The target is the nucleotide-binding protein BAV0791 from Bordetella avium.

Target sequence: MPSFDVVSEVDKHELTNAVDQANRELSTRFDFKGSDAKFELEGYVVTQVASSAFQLKQMLDILRGRLGARGIDVRCLDEESPLENLGGARQKITIKQGIEQAVSKKLIAAIKASKLKVESQINGEKLRITGKKRDDLQAVMQLLRKTEVDLPLQFDNFRD

Starting minibinder sequence: ELSPVEKFLIKLRKFFEVFREAFEELRGKDGEEAEEYLEEFFETNFPAFVEHFREFLEALREQ

Modelled complex:
């Protein structure tokens, strides 16, 4: 039976490049001259390191701009509260990977409400949609693009 | 505590320091290299400077 996966994934190479560009911007900005401000990337977690919480806010704008320029939807950012002390300020920004179960349930409910003849299955961090007709699968994709979630969605792993 | 004017003057001084340093960097560059360098420098620093200037104007209005 025809099927496809609903995913929310971020390209690791694009993420790495965006962070590299963000660091390059910091190195050329007059308002960060002489500071130890930087972005550190480990896996899908960006740590902003700065001298103050004010600088962290400015850096977040830089990071969002560079992510957006590389096609990374900033809705996938999970911003922890900054930690500030005498030694400086830090903030973790997590790039969300996969679809949480609560979000998957919301998407399944929207599909069920549409009465399209498809089956929905949660498979780990993905949602699999199966149906007899390709037109029904296309209708589900259009429905999901209109469904309001704070997470970018992609469709892949198309099977016949 | 620094006034809005004093805070902005500190930022203005830093901007001109970086501006002067950018022009010193041009001595080692050919024309095409120099043009690319200046374009990147201004595209990065002018919007940031304008933002700081607007924050300064807003602080003046709140006095």
């Amino acid at each position: 039976m025809p099927s496809f996966d609903v995913v929310s994934e971020v390209d690791k190479h694009e993420l790495t490049n965006a962070v590299d560009q963000a660091n390059r911007e910091l190195s050329t900005r007059f308002d960060f001259k002489g500071s130890d401000a930087k972005f550190e990337l480990e896996g899908y977690v960006v740590t902003q390191v700065a001298s103050s919480a004010f600088q962290l806010k400015q850096m977040l704008d830089i990071l969002r701009g560079r992510l957006g320029a590389r096609g990374i939807d900033v809705r996938c950012l999970d911003e922890e509260s900054p930690l500030e002390n005498l030694g400086g300020a830090r903030q973790k920004i997590t790039i969300k990977q996969g679809i949480e179960q609560a979000v998957s349930k919301k998407l399944i409910a929207a599909i069920k409400a549409s009465k399209l003849k498809v089956e929905s299955q949660i498979n780990g961090e993905k949602l699999r949609i199966t149906g007899k007709k390709r037109d029904d699968l296309q209708a589900v994709m259009q429905l999901l693009r209109k469904t309001e979630v704070d997470l970018p969605l992609q469709f892949d792993n198309f099977r016949d | 505590e620094l006034s809005p004017v004093e805070k902005f003057l500190i930022k203005l001084r830093k901007f001109f320091e970086v501006f002067r340093e950018a022009f010193e960097e041009l001595r080692g560059k050919d024309g095409e290299e120099a043009e690319e360098y200046l374009e990147e420098f201004f595209e990065t620093n002018f919007p940031a400077f304008v933002e700081h200037f607007r924050e300064f104007l807003e602080a003046l209005r709140e006095q």

Nothing here is measured in a laboratory: both the structures and the effects of the edits are computational predictions.

Round 1 makes the binder edits E21D, H52N and E58R. Glu21, in helix 1, forms a salt bridge with target Lys33. In helix 2, His52 lies against target Phe30 and Asp31 and hydrogen-bonds to Asp31 and Gln58, while Glu58 has no lasting contact. The set is computed to be favorable and becomes the incumbent, the best design so far, on which further edits are made. Asp21 keeps the salt bridge, and Asn52 keeps its contacts with Phe30 and Asp31. Binder Glu51 now bonds to target Gln58 and pairs with target Arg29. The shorter side chains may let the helices settle more closely, but no single edit can be credited.

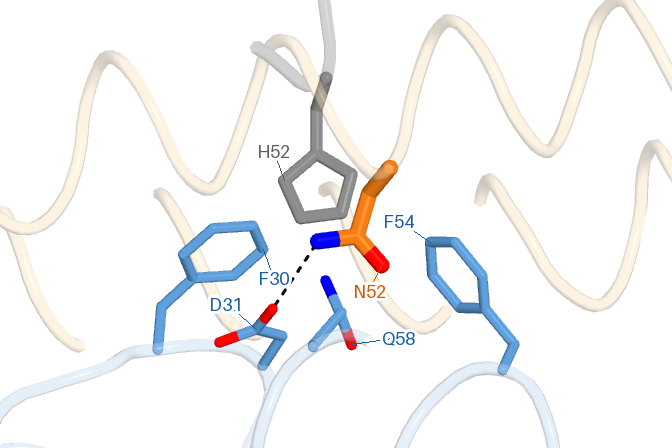
H52N beside target Phe30, Asp31, Phe54 and Gln58, with the old side chain gray, the new one orange and target residues blue. In every panel, a dashed line is a polar contact in that particular model; the text goes by what most predictions agree on, which may be fewer bonds.

Round 2 introduces F15L, N45Q, V50K and E51S. Binder Phe15 touches target Phe30, Asn45 hydrogen-bonds to the backbone of target Thr28 and Phe30, Glu51 engages target Arg29 and Gln58, and Val50 lies outside the interface. This combination is computed to be favorable, and all four edits are carried forward. Leu15 still meets Phe30 and Gln45 preserves the backbone bonds, whereas Ser51 only grazes target Phe54 and Gln58. Binder Lys14 and Glu17 come to rest on target Phe30 and Lys33, respectively. The salt bridge to Arg29 appears dispensable, and the smaller leucine may help helix 1 approach the target loop.

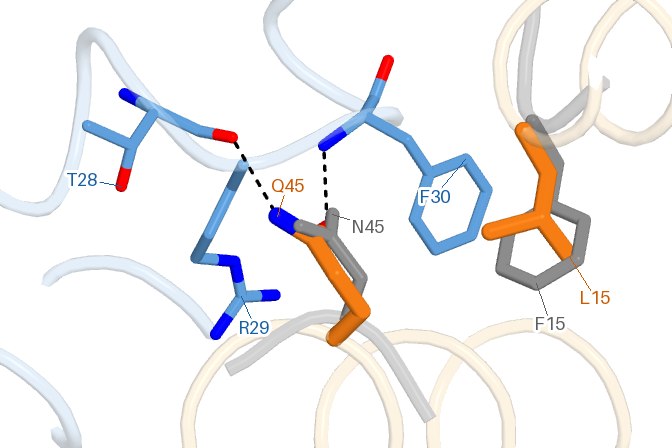
N45Q and F15L with target Thr28, Arg29 and Phe30.

Round 3 tests F19I and R20P, at helix 1 positions with no steady target contact. The computed effect is neutral, so the incumbent stays. Neither new residue reaches the target. Binder Asp21 loses its salt bridge, while Val18 gains contact with target Lys33 and Gln45 with target Phe30. Proline tends to distort a helix, which might account for the shift beside it.

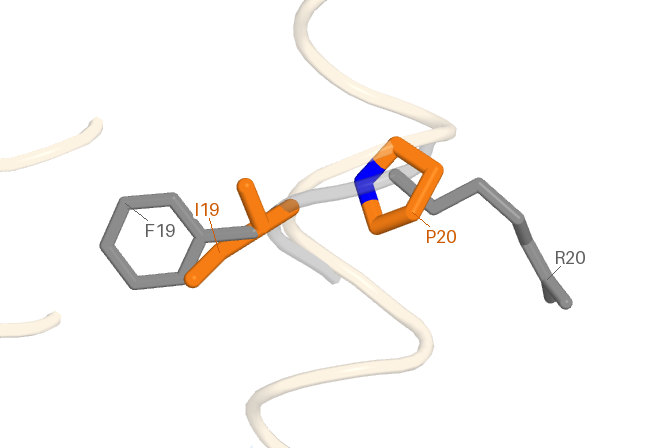
F19I and R20P, with no target residue near enough to be drawn.

In round 4, the edits are R20P, R27E and T44I. Neither binder arginine contacts the target, and Thr44, in helix 2, leans on target Arg29. The variant is computed to be unfavorable and is dropped. Ile44 touches target Glu25 as well as Arg29, but binder Lys14 and Phe49 lose contact with target Phe30, and Lys14 also loses a hydrogen bond to the backbone of target Lys33. A looser fit around Phe30 is a plausible cause, although this round cannot say which edit produces it.

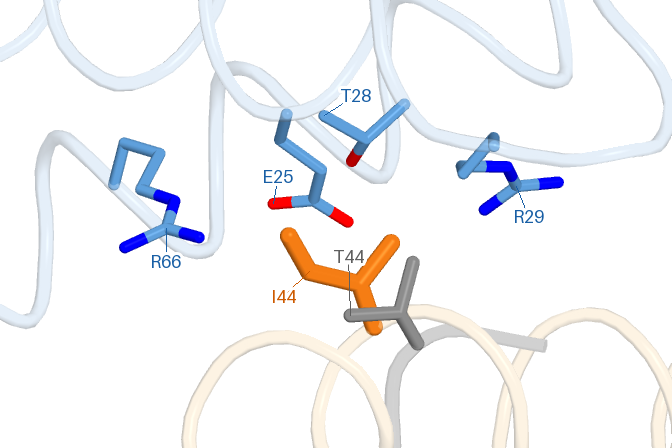
T44I with target Glu25, Thr28, Arg29 and Arg66.

Round 5 combines E17W, T44W, Q45L and S51W. In the incumbent, Glu17 rests on target Lys33, Thr44 on target Arg29, Gln45 bonds to the target backbone, and Ser51 brushes target Phe54 and Gln58. The result is computed to be strongly unfavorable. The binder can no longer be placed with confidence, so its new contacts are unknown. Leucine cannot make the hydrogen bonds of glutamine, and three tryptophans may crowd the interface.

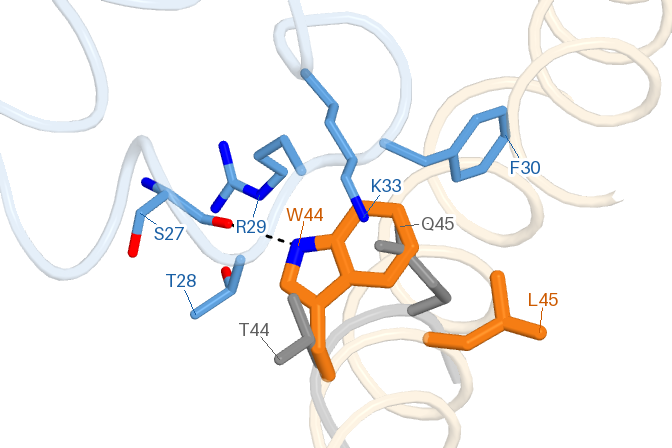
T44W and Q45L near target Ser27, Thr28, Arg29, Phe30 and Lys33, with the old binder overlaid on the new pose.

Round 6 applies K11F, Q45D and S51V. Binder Lys11, in helix 1, lightly touches target Phe30 and Phe54, Ser51 is similarly peripheral, and Gln45 holds the backbone of target Thr28 and Phe30. These edits are also computed to be strongly unfavorable, and no reliable arrangement of the complex emerges. Aspartate lacks the hydrogen-bond donor of an amide and is costly to bury, making Q45D a reasonable suspect, though the other edits may contribute.

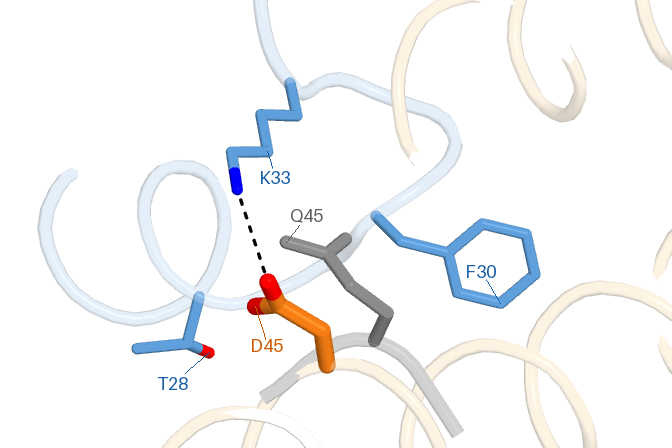
Q45D near target Thr28, Phe30 and Lys33, with the old binder overlaid on the new pose.

Round 7 pairs R20P with T44I, replacing the noncontacting Arg20 and the threonine that lies on target Arg29. The pair is computed to be neutral and is not kept. Ile44 spans target Glu25, Thr28 and Arg29. Binder Lys14 loses its backbone bond to target Lys33, but the packing around target Phe30 survives. Round 4 differs only by R27E, which implicates that charge reversal in the earlier setback, presumably through an indirect effect.

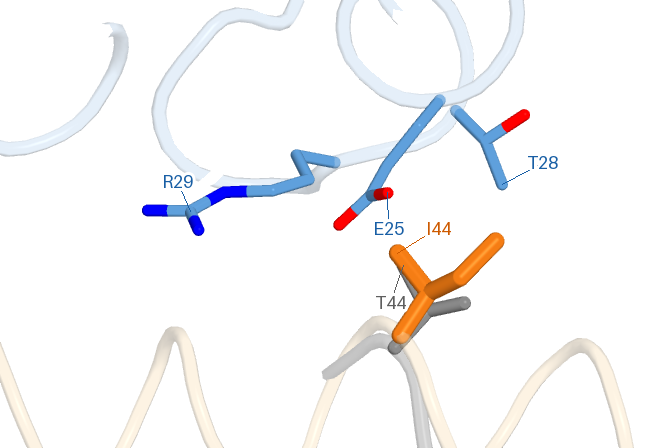
T44I with target Glu25, Thr28 and Arg29.

Round 8 makes V5I and F19I in helix 1, where neither original residue engages the target. No appreciable change is computed, and the incumbent stands. Both isoleucines stay off the interface, although binder Asn52 loses its packing against target Asp31. These hydrophobic exchanges seem to be tolerated.

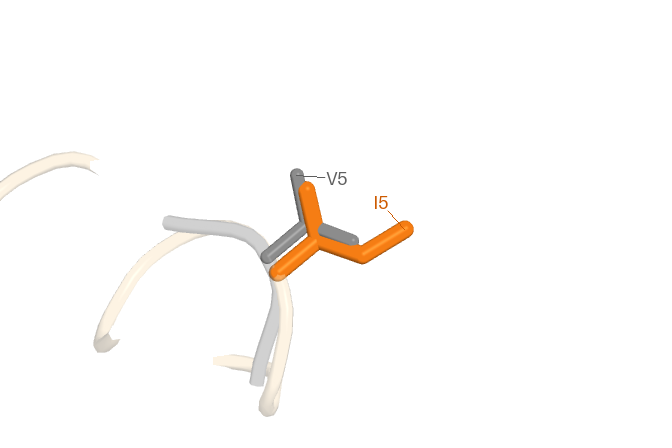
V5I, with no target residue close enough to show.

The edits of round 9 are V18W, T44K, A48S and N52H. Binder Val18 touches target Phe30, Thr44 touches target Arg29, and Ala48 sits against both. Asn52 hydrogen-bonds to target Asp31 and contacts target Phe54. Together the edits are computed to be strongly unfavorable, leaving the binder's position uncertain. Tryptophan may overfill the space beside Phe30, lysine may be repelled by Arg29, and serine adds polarity to a packed site, but these possibilities cannot be separated.

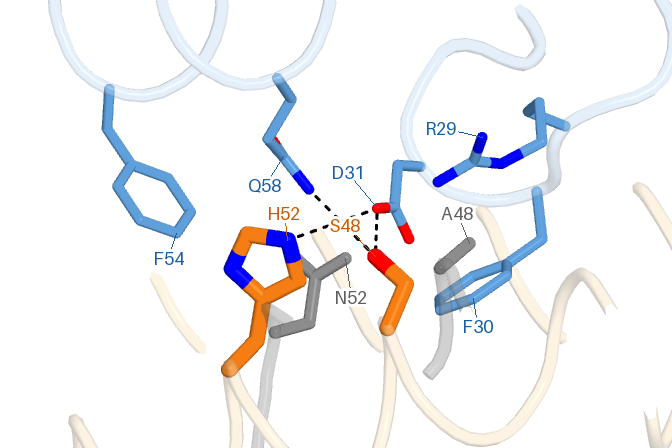
N52H and A48S with target Arg29, Phe30, Asp31, Phe54 and Gln58.

Round 10 introduces R13V and F23L in helix 1 and E35A in helix 2, all at positions without a steady target partner. The outcome is computed to be neutral, and the edits are set aside. The replacements make no contacts either. As in round 8, binder Asn52 stops packing against target Asp31 at no evident cost.

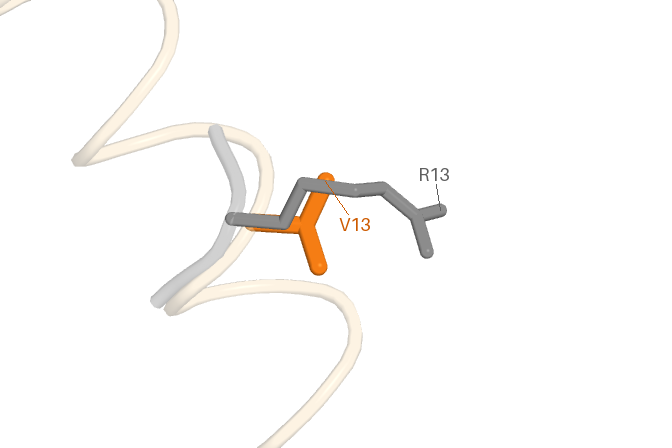
R13V, with no target residue within drawing range.

Round 11 tests T44I with S51A. Binder Thr44 contacts target Arg29, and Ser51 skims target Phe54 and Gln58. Computed to be favorable, this design becomes the incumbent. Ile44 extends its packing to target Glu25, while Ala51 remains marginal. Isoleucine may suit the aliphatic stems of Glu25 and Arg29, and alanine favors a helix more than serine does. Because T44I gives no gain alongside R20P in round 7, the benefit cannot be assigned to it alone.

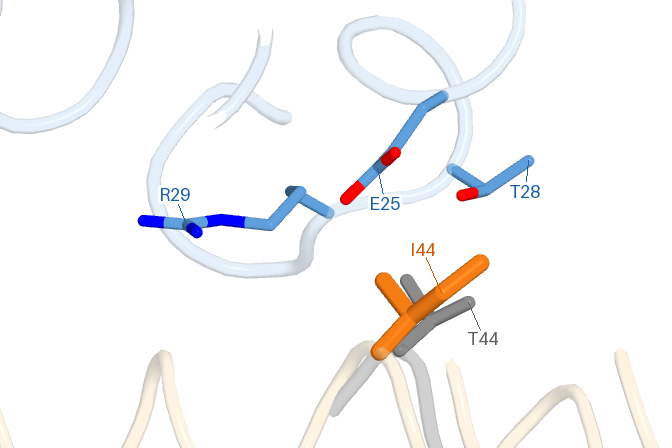
T44I beside target Glu25, Thr28 and Arg29.

Round 12 makes K11W and N52Y. Binder Lys11 is at the fringe of target Phe30 and Phe54, whereas Asn52 nestles against target Phe30, Asp31 and Phe54 and hydrogen-bonds to Asp31. The pair is computed to be strongly unfavorable. Trp11 scarcely reaches Phe30. Tyr52 retains the Asp31 bond but trades Phe30 for target Gln58, and binder Lys14 loses its backbone bond to target Lys33. A bond to Asp31 is apparently not sufficient, and either large ring could disturb the seating of the loop.

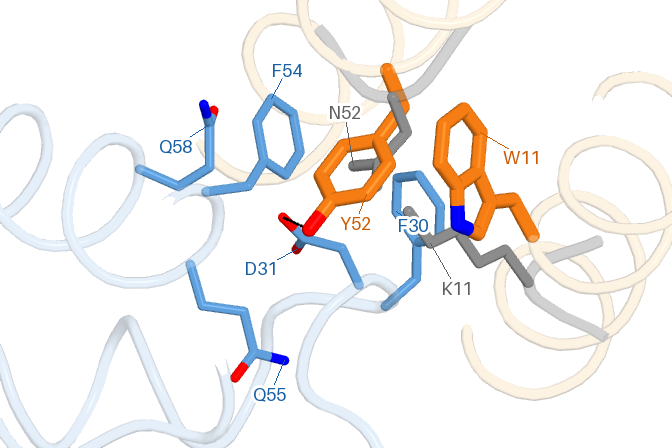
N52Y and K11W with target Phe30, Asp31, Phe54, Gln55 and Gln58.

In round 13, R20E and E32D alter a noncontacting residue in each binder helix. The variant is computed to be on a par with the incumbent, which is retained. Both new acids remain away from the target. Binder Phe41 and Ile44 pick up contact with target Thr28, and Asn52 loses target Phe54, shifts that seem to be minor or to offset each other.

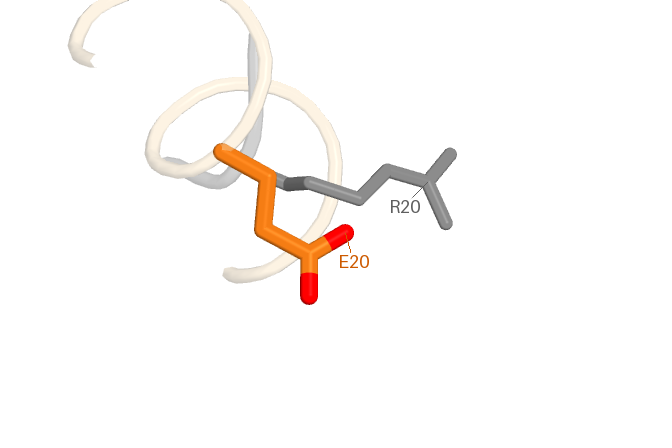
R20E, with no target residue near enough to appear.

Round 14 applies E17Y and I44Y. Binder Glu17 lies along target Lys33, and Ile44 covers target Glu25 and Arg29. A strongly unfavorable effect is computed. Tyr17 finds no steady partner, while Tyr44 keeps Glu25 but leaves Arg29 and hydrogen-bonds to target Arg66. Although binder Val18 gains contact with Lys33, the Asp21 salt bridge disappears, as do the contacts of Lys14 with target Phe30 and Ala48 with Arg29. The tyrosines probably displace the binder from the loop, a loss that the new bond does not repay.

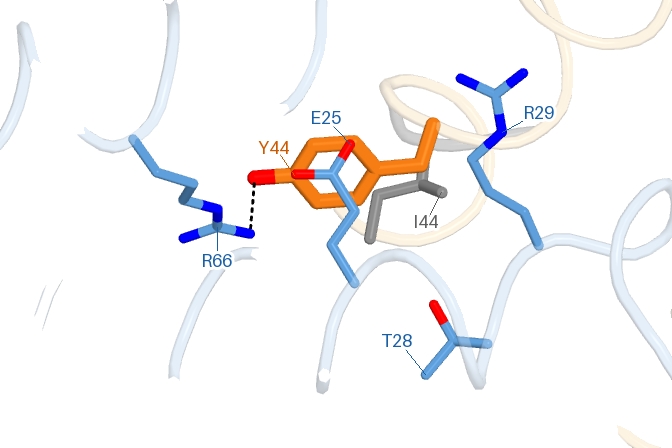
I44Y with target Glu25, Thr28, Arg29 and Arg66.

Round 15 combines K11L, A51S and F53Y. Binder Lys11 grazes target Phe30 and Phe54, Ala51 grazes target Phe54 and Gln58, and Phe53 has no steady contact. The set is computed to be neutral and is not adopted. Leu11 now rests against target Phe30 and Asp31, Ser51 hydrogen-bonds to Gln58, and Gln45 touches target Arg29. Binder Asn52, however, loses Phe30 and Phe54, so gains at the rim may be cancelled nearer the center.

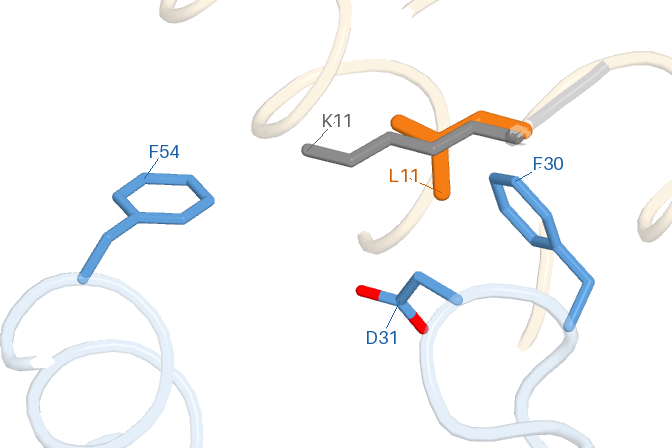
K11L with target Phe30, Asp31 and Phe54.

Round 16 introduces V18F, Q45F and E55F. Binder Val18 contacts target Phe30, Gln45 bonds to the backbone of target Thr28 and Phe30, and Glu55, in helix 2, lies against target Phe54. The three phenylalanines are computed to be strongly unfavorable, and the modelled complex is too uncertain to yield contacts. Loss of the amide at position 45 is shared with rounds 5 and 6, and extra bulk at position 18 with round 9, so either could be responsible.

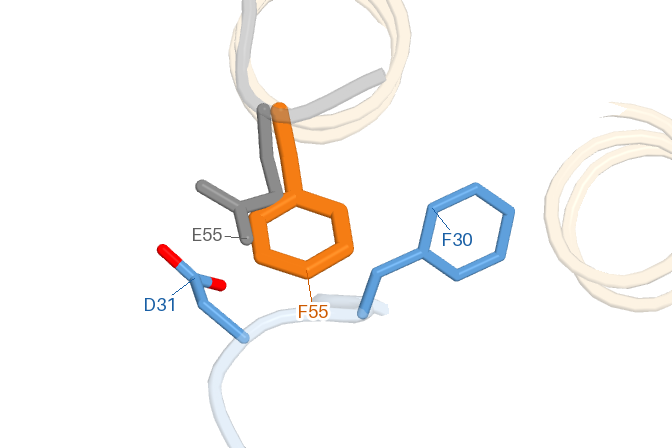
E55F with target Phe30 and Asp31, the old binder superimposed on the new pose.

Round 17 tests K11W, L15V, I44E and Q45I. Binder Lys11 is peripheral, Leu15 meets target Phe30, Ile44 rests on target Glu25 and Arg29, and Gln45 supplies its backbone bonds. This variant too is computed to be strongly unfavorable, with no dependable placement on the target. Isoleucine cannot replace the amide's hydrogen bonds, valine may fall short of Phe30, and glutamate would bring a negative charge toward Glu25. Their individual shares are unknown.

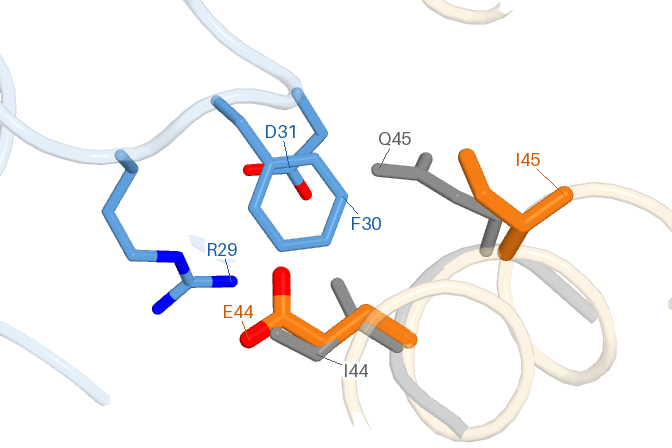
I44E and Q45I with target Arg29, Phe30 and Asp31, the old binder superimposed on the new pose.

Round 18 makes K11L, N52A and F53K. Of the original binder residues, Asn52 is the most engaged, bonding to target Asp31 and touching target Phe30 and Phe54; Lys11 is marginal and Phe53 makes no contact. The edits are computed to be unfavorable. Leu11 again meets Phe30 and Asp31, but Ala52 has no hydrogen bond and only brushes Phe30. Binder Lys14 parts from Phe30, and Glu55 from Phe54. Since K11L is tolerated in round 15, truncating Asn52 is a likely cause, although F53K could also weaken the binder's own packing.

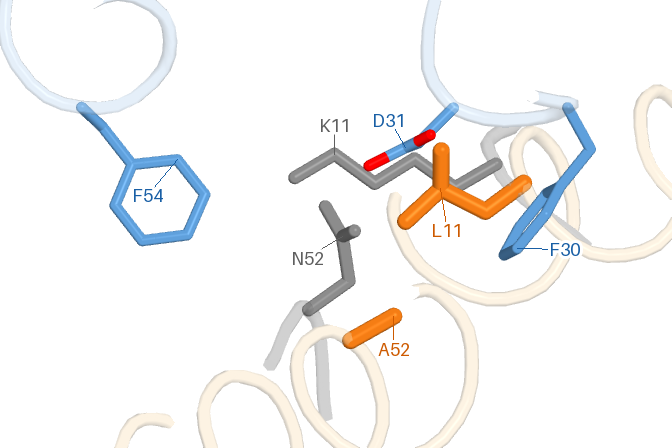
N52A and K11L with target Phe30, Asp31 and Phe54.

Round 19 combines I44E with L15F, D21E and N52H, which restore starting residues. Binder Ile44 lies on target Glu25 and Arg29, Leu15 on target Phe30, Asp21 pairs with target Lys33, and Asn52 bonds to target Asp31. The combination is computed to be strongly unfavorable. The restored residues keep the contacts of those they replace. Glu44 hydrogen-bonds to target Thr28 but sits close to the like-charged Glu25. Binder Lys14 and Glu17 lose their hold on Lys33, and Ala48 loses Phe30. Charge repulsion plausibly contributes, as may the reversal of edits adopted in rounds 1 and 2.

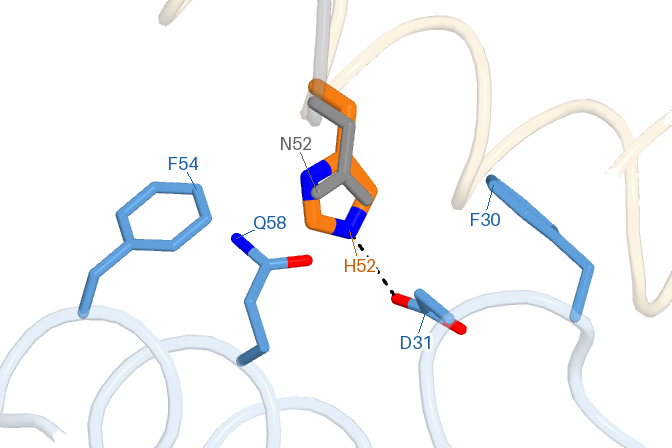
N52H with target Phe30, Asp31, Phe54 and Gln58.

The best design overall is the incumbent from round 11, which differs from the start by F15L, E21D, T44I, N45Q, V50K, E51A, H52N and E58R. It is computed to be far more favorable than the starting design, and its interface is predicted with moderate confidence.

Final sequence: ELSPVEKFLIKLRKLFEVFRDAFEELRGKDGEEAEEYLEEFFEIQFPAFKANFREFLRALREQ

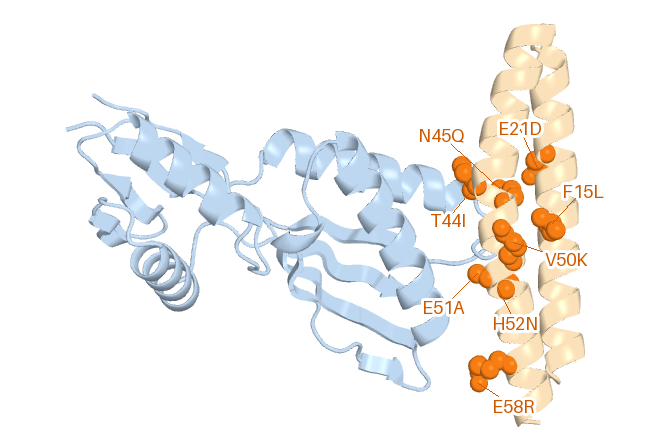
The final complex, with the target pale blue, the binder pale orange and side chains that differ from the start as orange spheres.

The predictions favor a binder whose two helices enclose the target loop from Arg29 to Lys33. Target Phe30 is the center, surrounded by binder Lys14, Leu15, Val18, Ala48, Phe49 and Asn52, with small or medium nonpolar side chains at positions 15, 18 and 48. Two binder amides appear to anchor this packing: Gln45 on the backbone of target Thr28 and Phe30, and the compact Asn52 on target Asp31. On one flank, target Lys33 is met by an acid at binder position 21, by Glu17, and through its backbone by Lys14. Elsewhere, an uncharged side chain of moderate size, Ile44, covers target Glu25 and Arg29, binder Glu55 rests on target Phe54, and a small residue suffices at position 51.

The predictions disfavor every tested design that lacks an amide at position 45, replaces Asn52, or puts an aromatic residue at 17 or 18 or an aromatic or charged one at 44. These edits always come with others, so the patterns are inferences. Edits away from the interface are mostly neutral, with R27E an apparent exception. Overall, keeping a close fit around the loop is predicted to serve better than adding hydrophobic bulk.